Target, an ArsR family transcriptional regulator from Thermoprotei: MTSNIKKDFIERVLSSPGRYRVLKYLLINGGGNINKISRELDLSYSLVKKYLEEMISVGIVEEIRLGRTRYFTPVWTDPRLRILKELIDSEREE

Starting antibody Fv: VH: QVQLQQSGAELVRPGTSVKVSCKASGYTFTDASYQWIKQRPGQGLEWIGVINPDNGVTDYNANFKGKATLTADKSSSIVYMQLSSLTSDDSAVYFCARLEIYDDEDKEYWGQGTTLTVSS VL: DVVMTQTPLSLPVSLGDQASISCSSSQSLLDGDGNTYLHWYLQKPGQSPKLLIYKASKRASGVPDRFSGSGSGTYFTLKISRVEAEDLGVYFCSQNLDLVETFGGGTKLEIK

The site centres on the target's Gly67 and Arg68, a loop between strands that carry Ile64, Arg65, Leu66, Thr69, Arg70, Tyr71 and Thr73. It extends to loop residue Asn33 and to helices bearing Asn35, Lys36, Arg39, Tyr45 and Lys49. Binder residues are marked HC (heavy chain) or LC (light chain), unmarked residues belong to the target, and numbering runs sequentially along each chain.

All structures and binding effects here are computed rather than measured, and may be mistaken. Each variant is made from the baseline, the best design so far, and compared with it.

The first substitution is LC aspartate 33 to isoleucine. The aspartate lies against Tyr45, hydrogen bonds to it and forms a salt bridge with Lys49. The computed result is weaker binding. Isoleucine still touches Tyr45 but makes neither polar interaction, which suggests that nonpolar contact alone is not enough here.

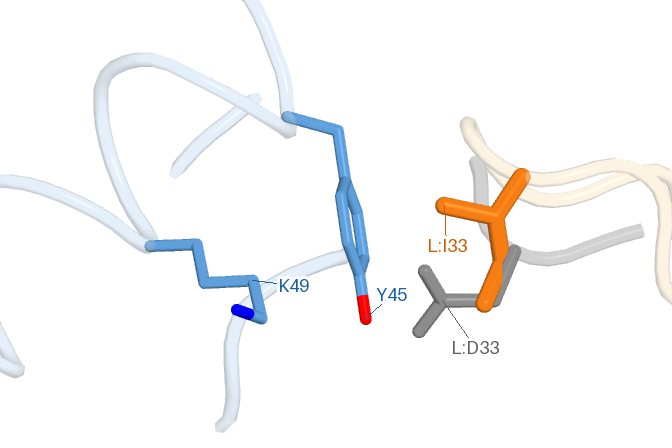
LC aspartate 33 to isoleucine beside Tyr45 and Lys49, with the old side chain gray, the new one orange and target residues blue. Each close-up shows one of several predicted models, with close polar atoms joined by dashes; some don't hold up in repeat predictions, and the text doesn't count them.

HC valine 57 to methionine changes a CDR-H2 residue that rests on Ile64 and Tyr71. Our calculations indicate that this disfavors complex formation. Methionine keeps Ile64 but trades Tyr71 for Thr73, so the short, branched valine may fit better beside the aromatic ring.

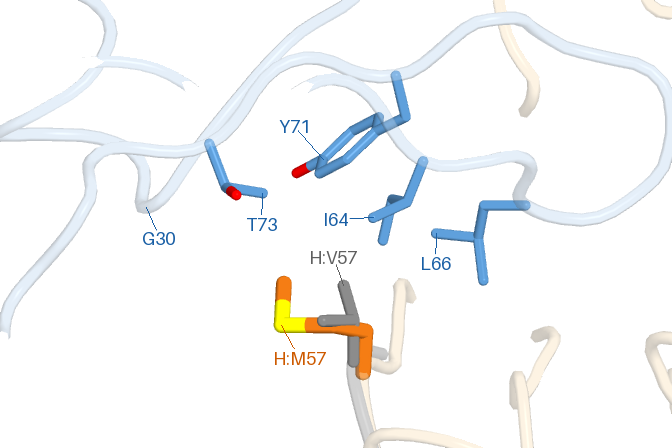
HC valine 57 to methionine, with Ile64, Leu66, Tyr71 and Thr73.

HC glutamate 108 to leucine replaces a CDR-H3 salt bridge partner of Arg68. Binding probably deteriorates. Leucine finds no stable contact, and although LC Tyr37 and LC Leu97 now reach Arg68, LC Asp33 lets go of Tyr45. The likely cost is the removal of a negative charge beside the arginine.

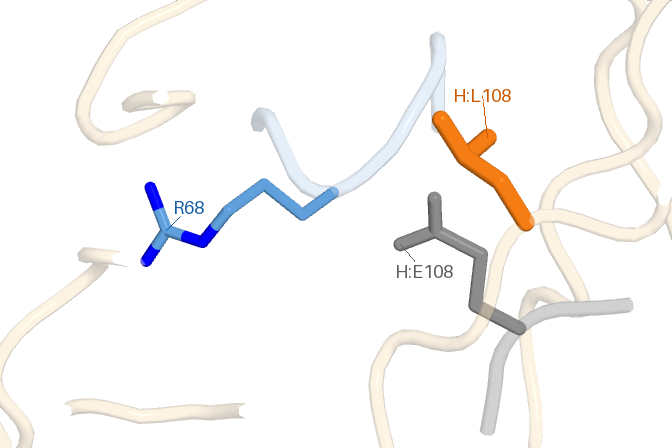
HC glutamate 108 to leucine, with Arg68.

LC tyrosine 37 to tryptophan alters a CDR-L1 residue that only grazes Asn35. The prediction is enhanced binding, and this variant becomes the baseline. Tryptophan lies against Arg68 and Thr69, while LC Asn96 gains contact with Arg68 and LC Asp98 with Asn35. The larger ring seems to reach a part of the target loop that tyrosine leaves uncovered.

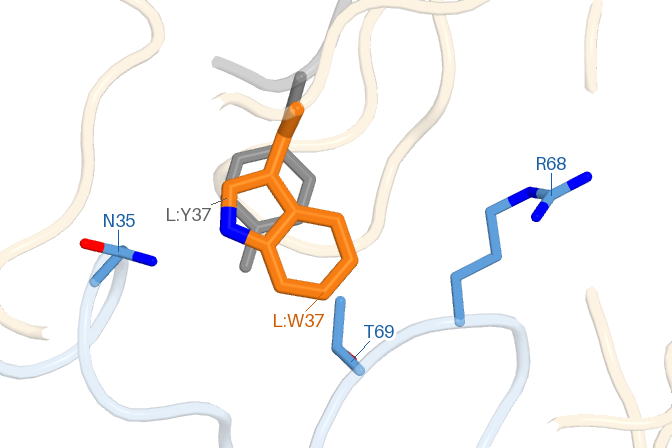
LC tyrosine 37 to tryptophan, with Asn35, Arg68 and Thr69.

HC serine 33 to methionine falls in CDR-H1, where the serine hydrogen bonds to the backbone of Arg65 and Gly67. Binding is computed to be weaker. Methionine presses against Arg65 and Leu66, but it has no hydroxyl, and the added bulk apparently fails to repay the lost hydrogen bonding.

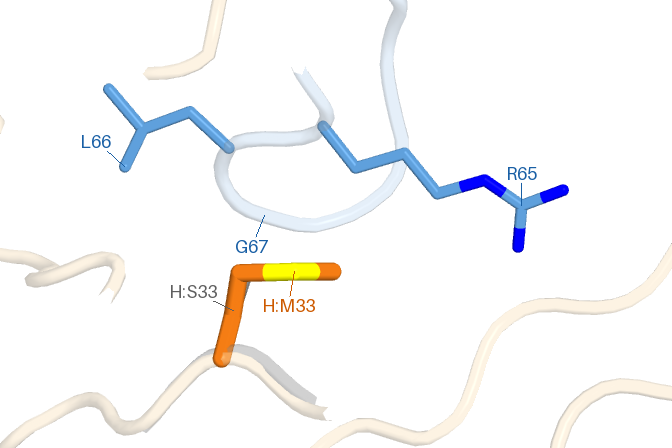
HC serine 33 to methionine, with Arg65, Leu66 and Gly67.

HC serine 33 to threonine starts from the same bonds to the Arg65 and Gly67 backbone. The calculations find it about neutral toward complex formation, so serine stays. Threonine keeps the Gly67 bond and leans on Arg65 and Leu66. Set beside methionine, this points to a small hydroxyl side chain as the useful feature.

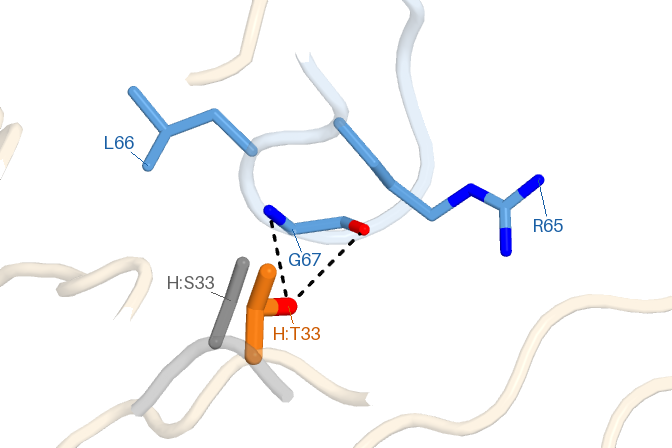
HC serine 33 to threonine, with Arg65, Leu66 and Gly67.

LC leucine 99 to valine shortens a CDR-L3 side chain that touches Leu66 and Tyr71. Binding probably improves, and the substitution joins the baseline. Valine keeps the same partners, so its own contacts do not explain the gain. A small shift of the interface may: HC Ser33 settles against Gly67, HC Asn55 meets Ile64 and LC Asp98 bonds to the Lys36 backbone, although LC Asp98 leaves Asn35 and HC Asp106 loses its salt bridge with Arg68.

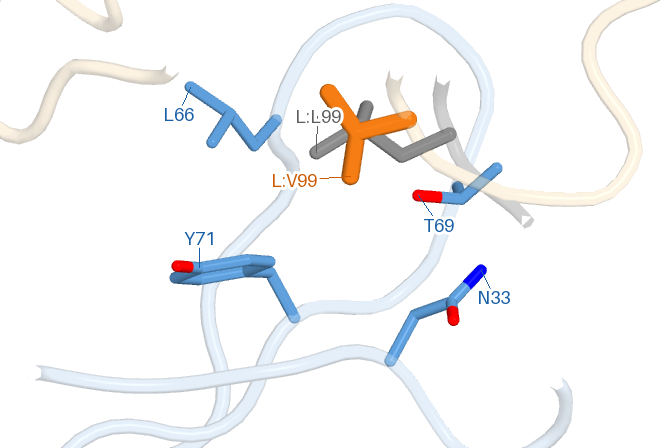
LC leucine 99 to valine, with Asn33, Leu66, Thr69 and Tyr71.

HC threonine 58 to proline changes a CDR-H2 residue in marginal contact with Leu66. The predicted effect is reduced binding. Proline is just as peripheral, but neighbouring HC Val57 loses Tyr71, perhaps because the proline ring constrains the backbone that positions it.

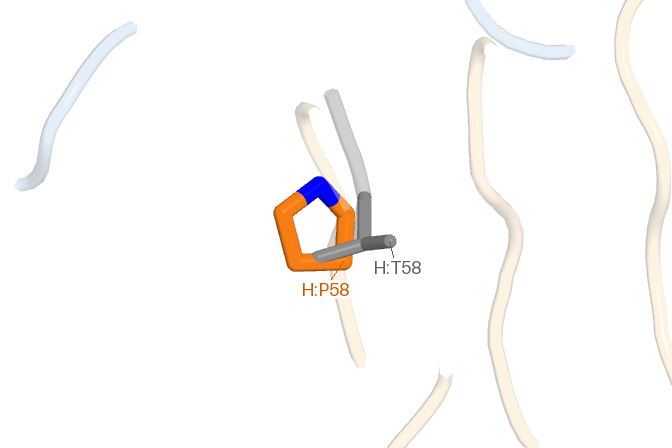
HC threonine 58 to proline, with no target residue near enough to draw.

LC asparagine 96 to leucine replaces a CDR-L3 residue lying against Arg68. The computation gives weaker binding. Leucine touches Arg68 too, so the contacts leave this unexplained. A polar amide may simply suit the surroundings of a charged arginine better than a hydrocarbon does.

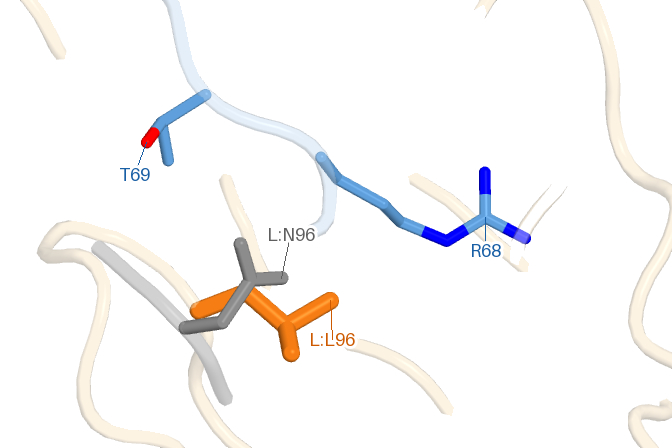
LC asparagine 96 to leucine, with Arg68 and Thr69.

HC serine 33 to threonine returns on the baseline containing LC Val99, where the serine touches Gly67 and bonds to its backbone. Our calculations indicate little effect on complex formation, and serine is kept. Threonine again holds the Gly67 bond and adds contact with Arg65 and Leu66, which appears to bring no net benefit.

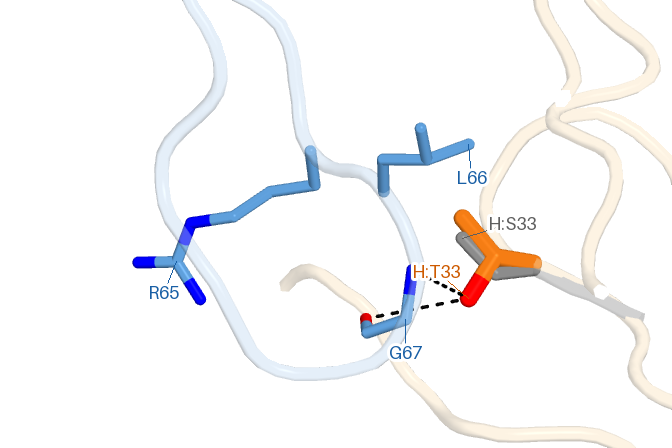
HC serine 33 to threonine, shown with Arg65, Leu66 and Gly67.

LC glutamate 101 to arginine changes a CDR-L3 residue that forms a salt bridge with Arg68. Binding probably deteriorates by a large margin. The new arginine has no lasting target contact, LC Tyr41 loses its hydrogen bond to Arg68 and HC Ser33 sits less closely on Gly67, though LC Val99 gains Thr69. Reversing the charge likely turns attraction into repulsion and unsettles the pocket around Arg68.

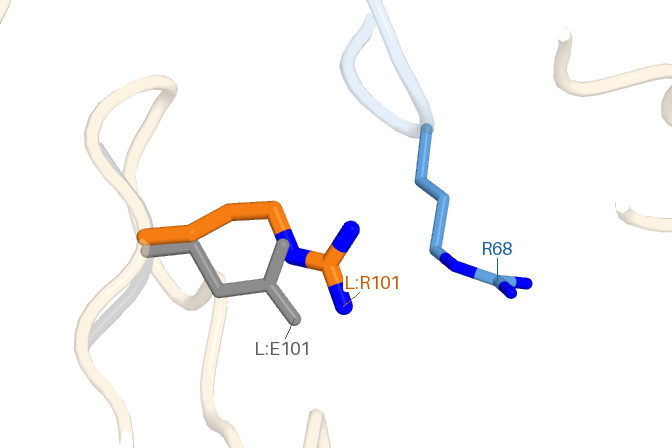
LC glutamate 101 to arginine, with Arg68.

HC threonine 58 to alanine trims the side chain that skims Leu66. The prediction is essentially no change in binding, and the baseline stands. Alanine also hardly reaches Leu66, suggesting that the threonine's hydroxyl and branching contribute little.

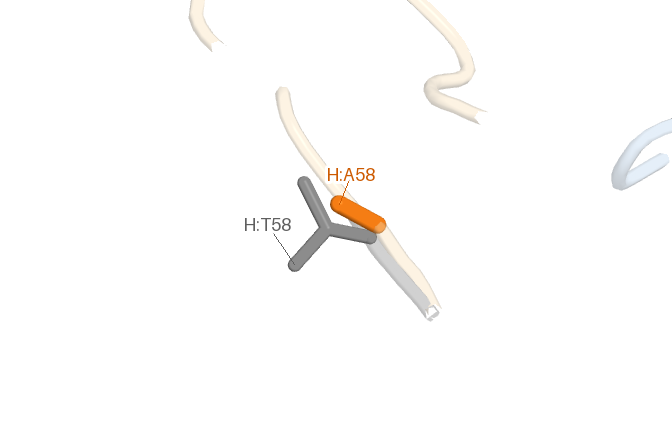
HC threonine 58 to alanine, with no target residue within drawing range.

HC threonine 58 to isoleucine puts a larger group at the same faint Leu66 contact. Computed binding is about unaltered, so threonine remains. Isoleucine stays at the margin, while LC Asp33 gains a salt bridge with Arg70 and HC Ser33 eases away from Gly67. With both alanine and isoleucine tolerated, the proline result looks like a backbone effect.

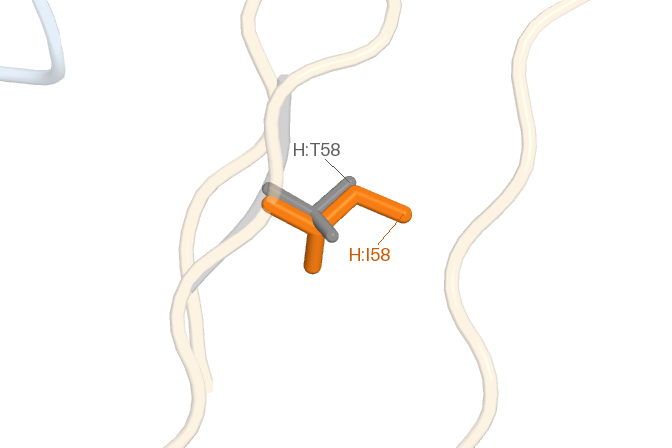
HC threonine 58 to isoleucine, with no target residue close enough to show.

LC aspartate 98 to glutamate lengthens a CDR-L3 acid that touches Lys36, bonds to its backbone and pairs with Arg39. Our calculations indicate that this favors complex formation, and it is carried forward. Glutamate gives up the backbone bond but keeps the salt bridge and lies along Asn35, Lys36 and Arg39. Elsewhere, LC Asp31 meets Tyr45 and LC Val99 leaves Leu66. The extra methylene plausibly covers more of the helix while preserving the charge pairing.

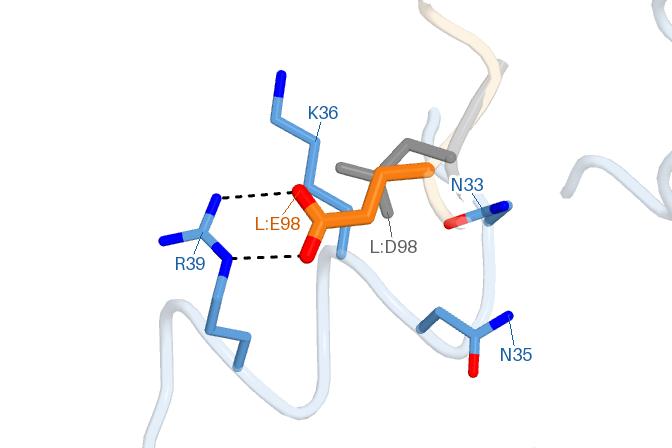
LC aspartate 98 to glutamate, with Asn33, Asn35, Lys36 and Arg39.

LC valine 99 to phenylalanine replaces a residue that now sits against Asn33 and Tyr71. Binding probably worsens. The ring reaches Leu66, Thr69 and Tyr71, and HC Asp59 gains a hydrogen bond to Tyr71. However, HC Val57 loses Tyr71, and HC Leu99 and HC Ile101 lose Arg68. Since valine is also preferred to leucine, bulk here may crowd the heavy chain's contacts.

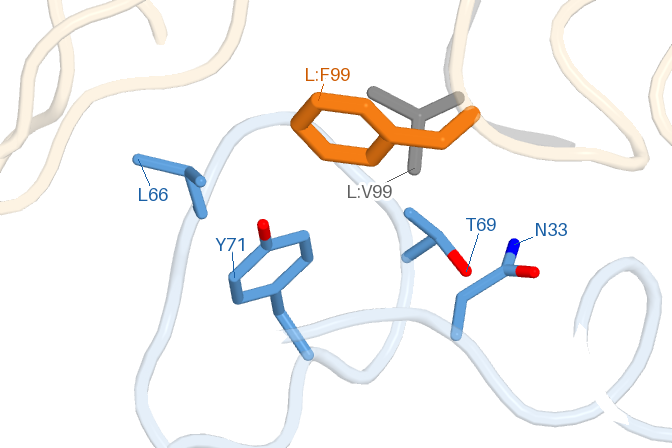
LC valine 99 to phenylalanine, with Asn33, Leu66, Thr69 and Tyr71.

LC aspartate 31 to asparagine neutralizes a CDR-L1 residue resting on Tyr45. It is predicted to reduce binding. Asparagine only brushes Asn35 and Tyr45, LC Trp37 loses Thr69 and HC Ile101 loses Arg68, though LC Asn96 and LC Val99 regain Arg68 and Leu66 respectively. The side chains are similar in shape, so the charge may help position this loop against a basic surface.

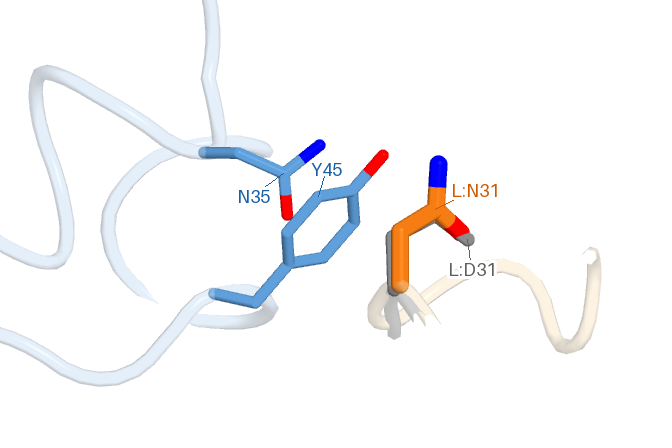
LC aspartate 31 to asparagine, with Asn35 and Tyr45.

LC glutamine 27 to tryptophan changes a CDR-L1 residue that scarcely reaches Arg39. Binding is computed to be much the same, and the substitution is not kept. Tryptophan does lie against Arg39, but extra contact at this edge of the site seems to add little.

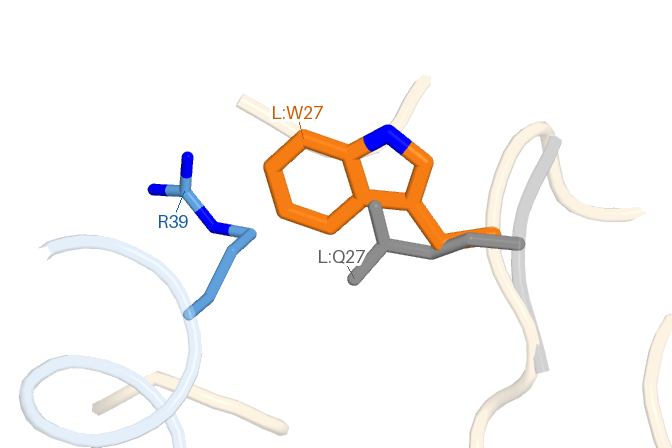
LC glutamine 27 to tryptophan, with Arg39.

The best design overall: VH: QVQLQQSGAELVRPGTSVKVSCKASGYTFTDASYQWIKQRPGQGLEWIGVINPDNGVTDYNANFKGKATLTADKSSSIVYMQLSSLTSDDSAVYFCARLEIYDDEDKEYWGQGTTLTVSS VL: DVVMTQTPLSLPVSLGDQASISCSSSQSLLDGDGNTWLHWYLQKPGQSPKLLIYKASKRASGVPDRFSGSGSGTYFTLKISRVEAEDLGVYFCSQNLEVVETFGGGTKLEIK

It carries LC tyrosine 37 to tryptophan, LC leucine 99 to valine and LC aspartate 98 to glutamate, with the heavy chain unchanged. Its predicted binding is far better than that of the starting design, and its interface is modelled with confidence.

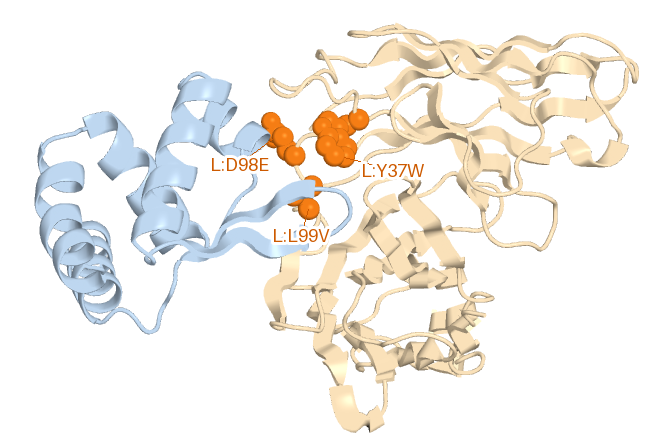
The whole final complex, with the target pale blue, the binder pale orange and the substituted LC Trp37, LC Glu98 and LC Val99 as orange spheres.

The predictions favor a binder that surrounds Arg68 with acids at HC 108 and LC 101, a hydrogen bond from LC Tyr41, a broad aromatic ring at LC 37 and a polar residue at LC 96. Facing the helices they favor more acids: LC Asp31 and LC Asp33 by Tyr45, the latter also pairing with Lys49, and the longer LC Glu98 at Arg39. Along the strands and loop they prefer compact side chains, with valine at HC 57 and LC 99 around Tyr71, and serine or threonine at HC 33 to bond to the Gly67 backbone.

The modelled results argue most strongly against a positive charge beside Arg68. They also discourage neutralizing the interface acids, placing long or bulky side chains at the compact positions, and putting proline at HC 58. Alanine or isoleucine at HC 58 and tryptophan at LC 27 are expected to make little difference.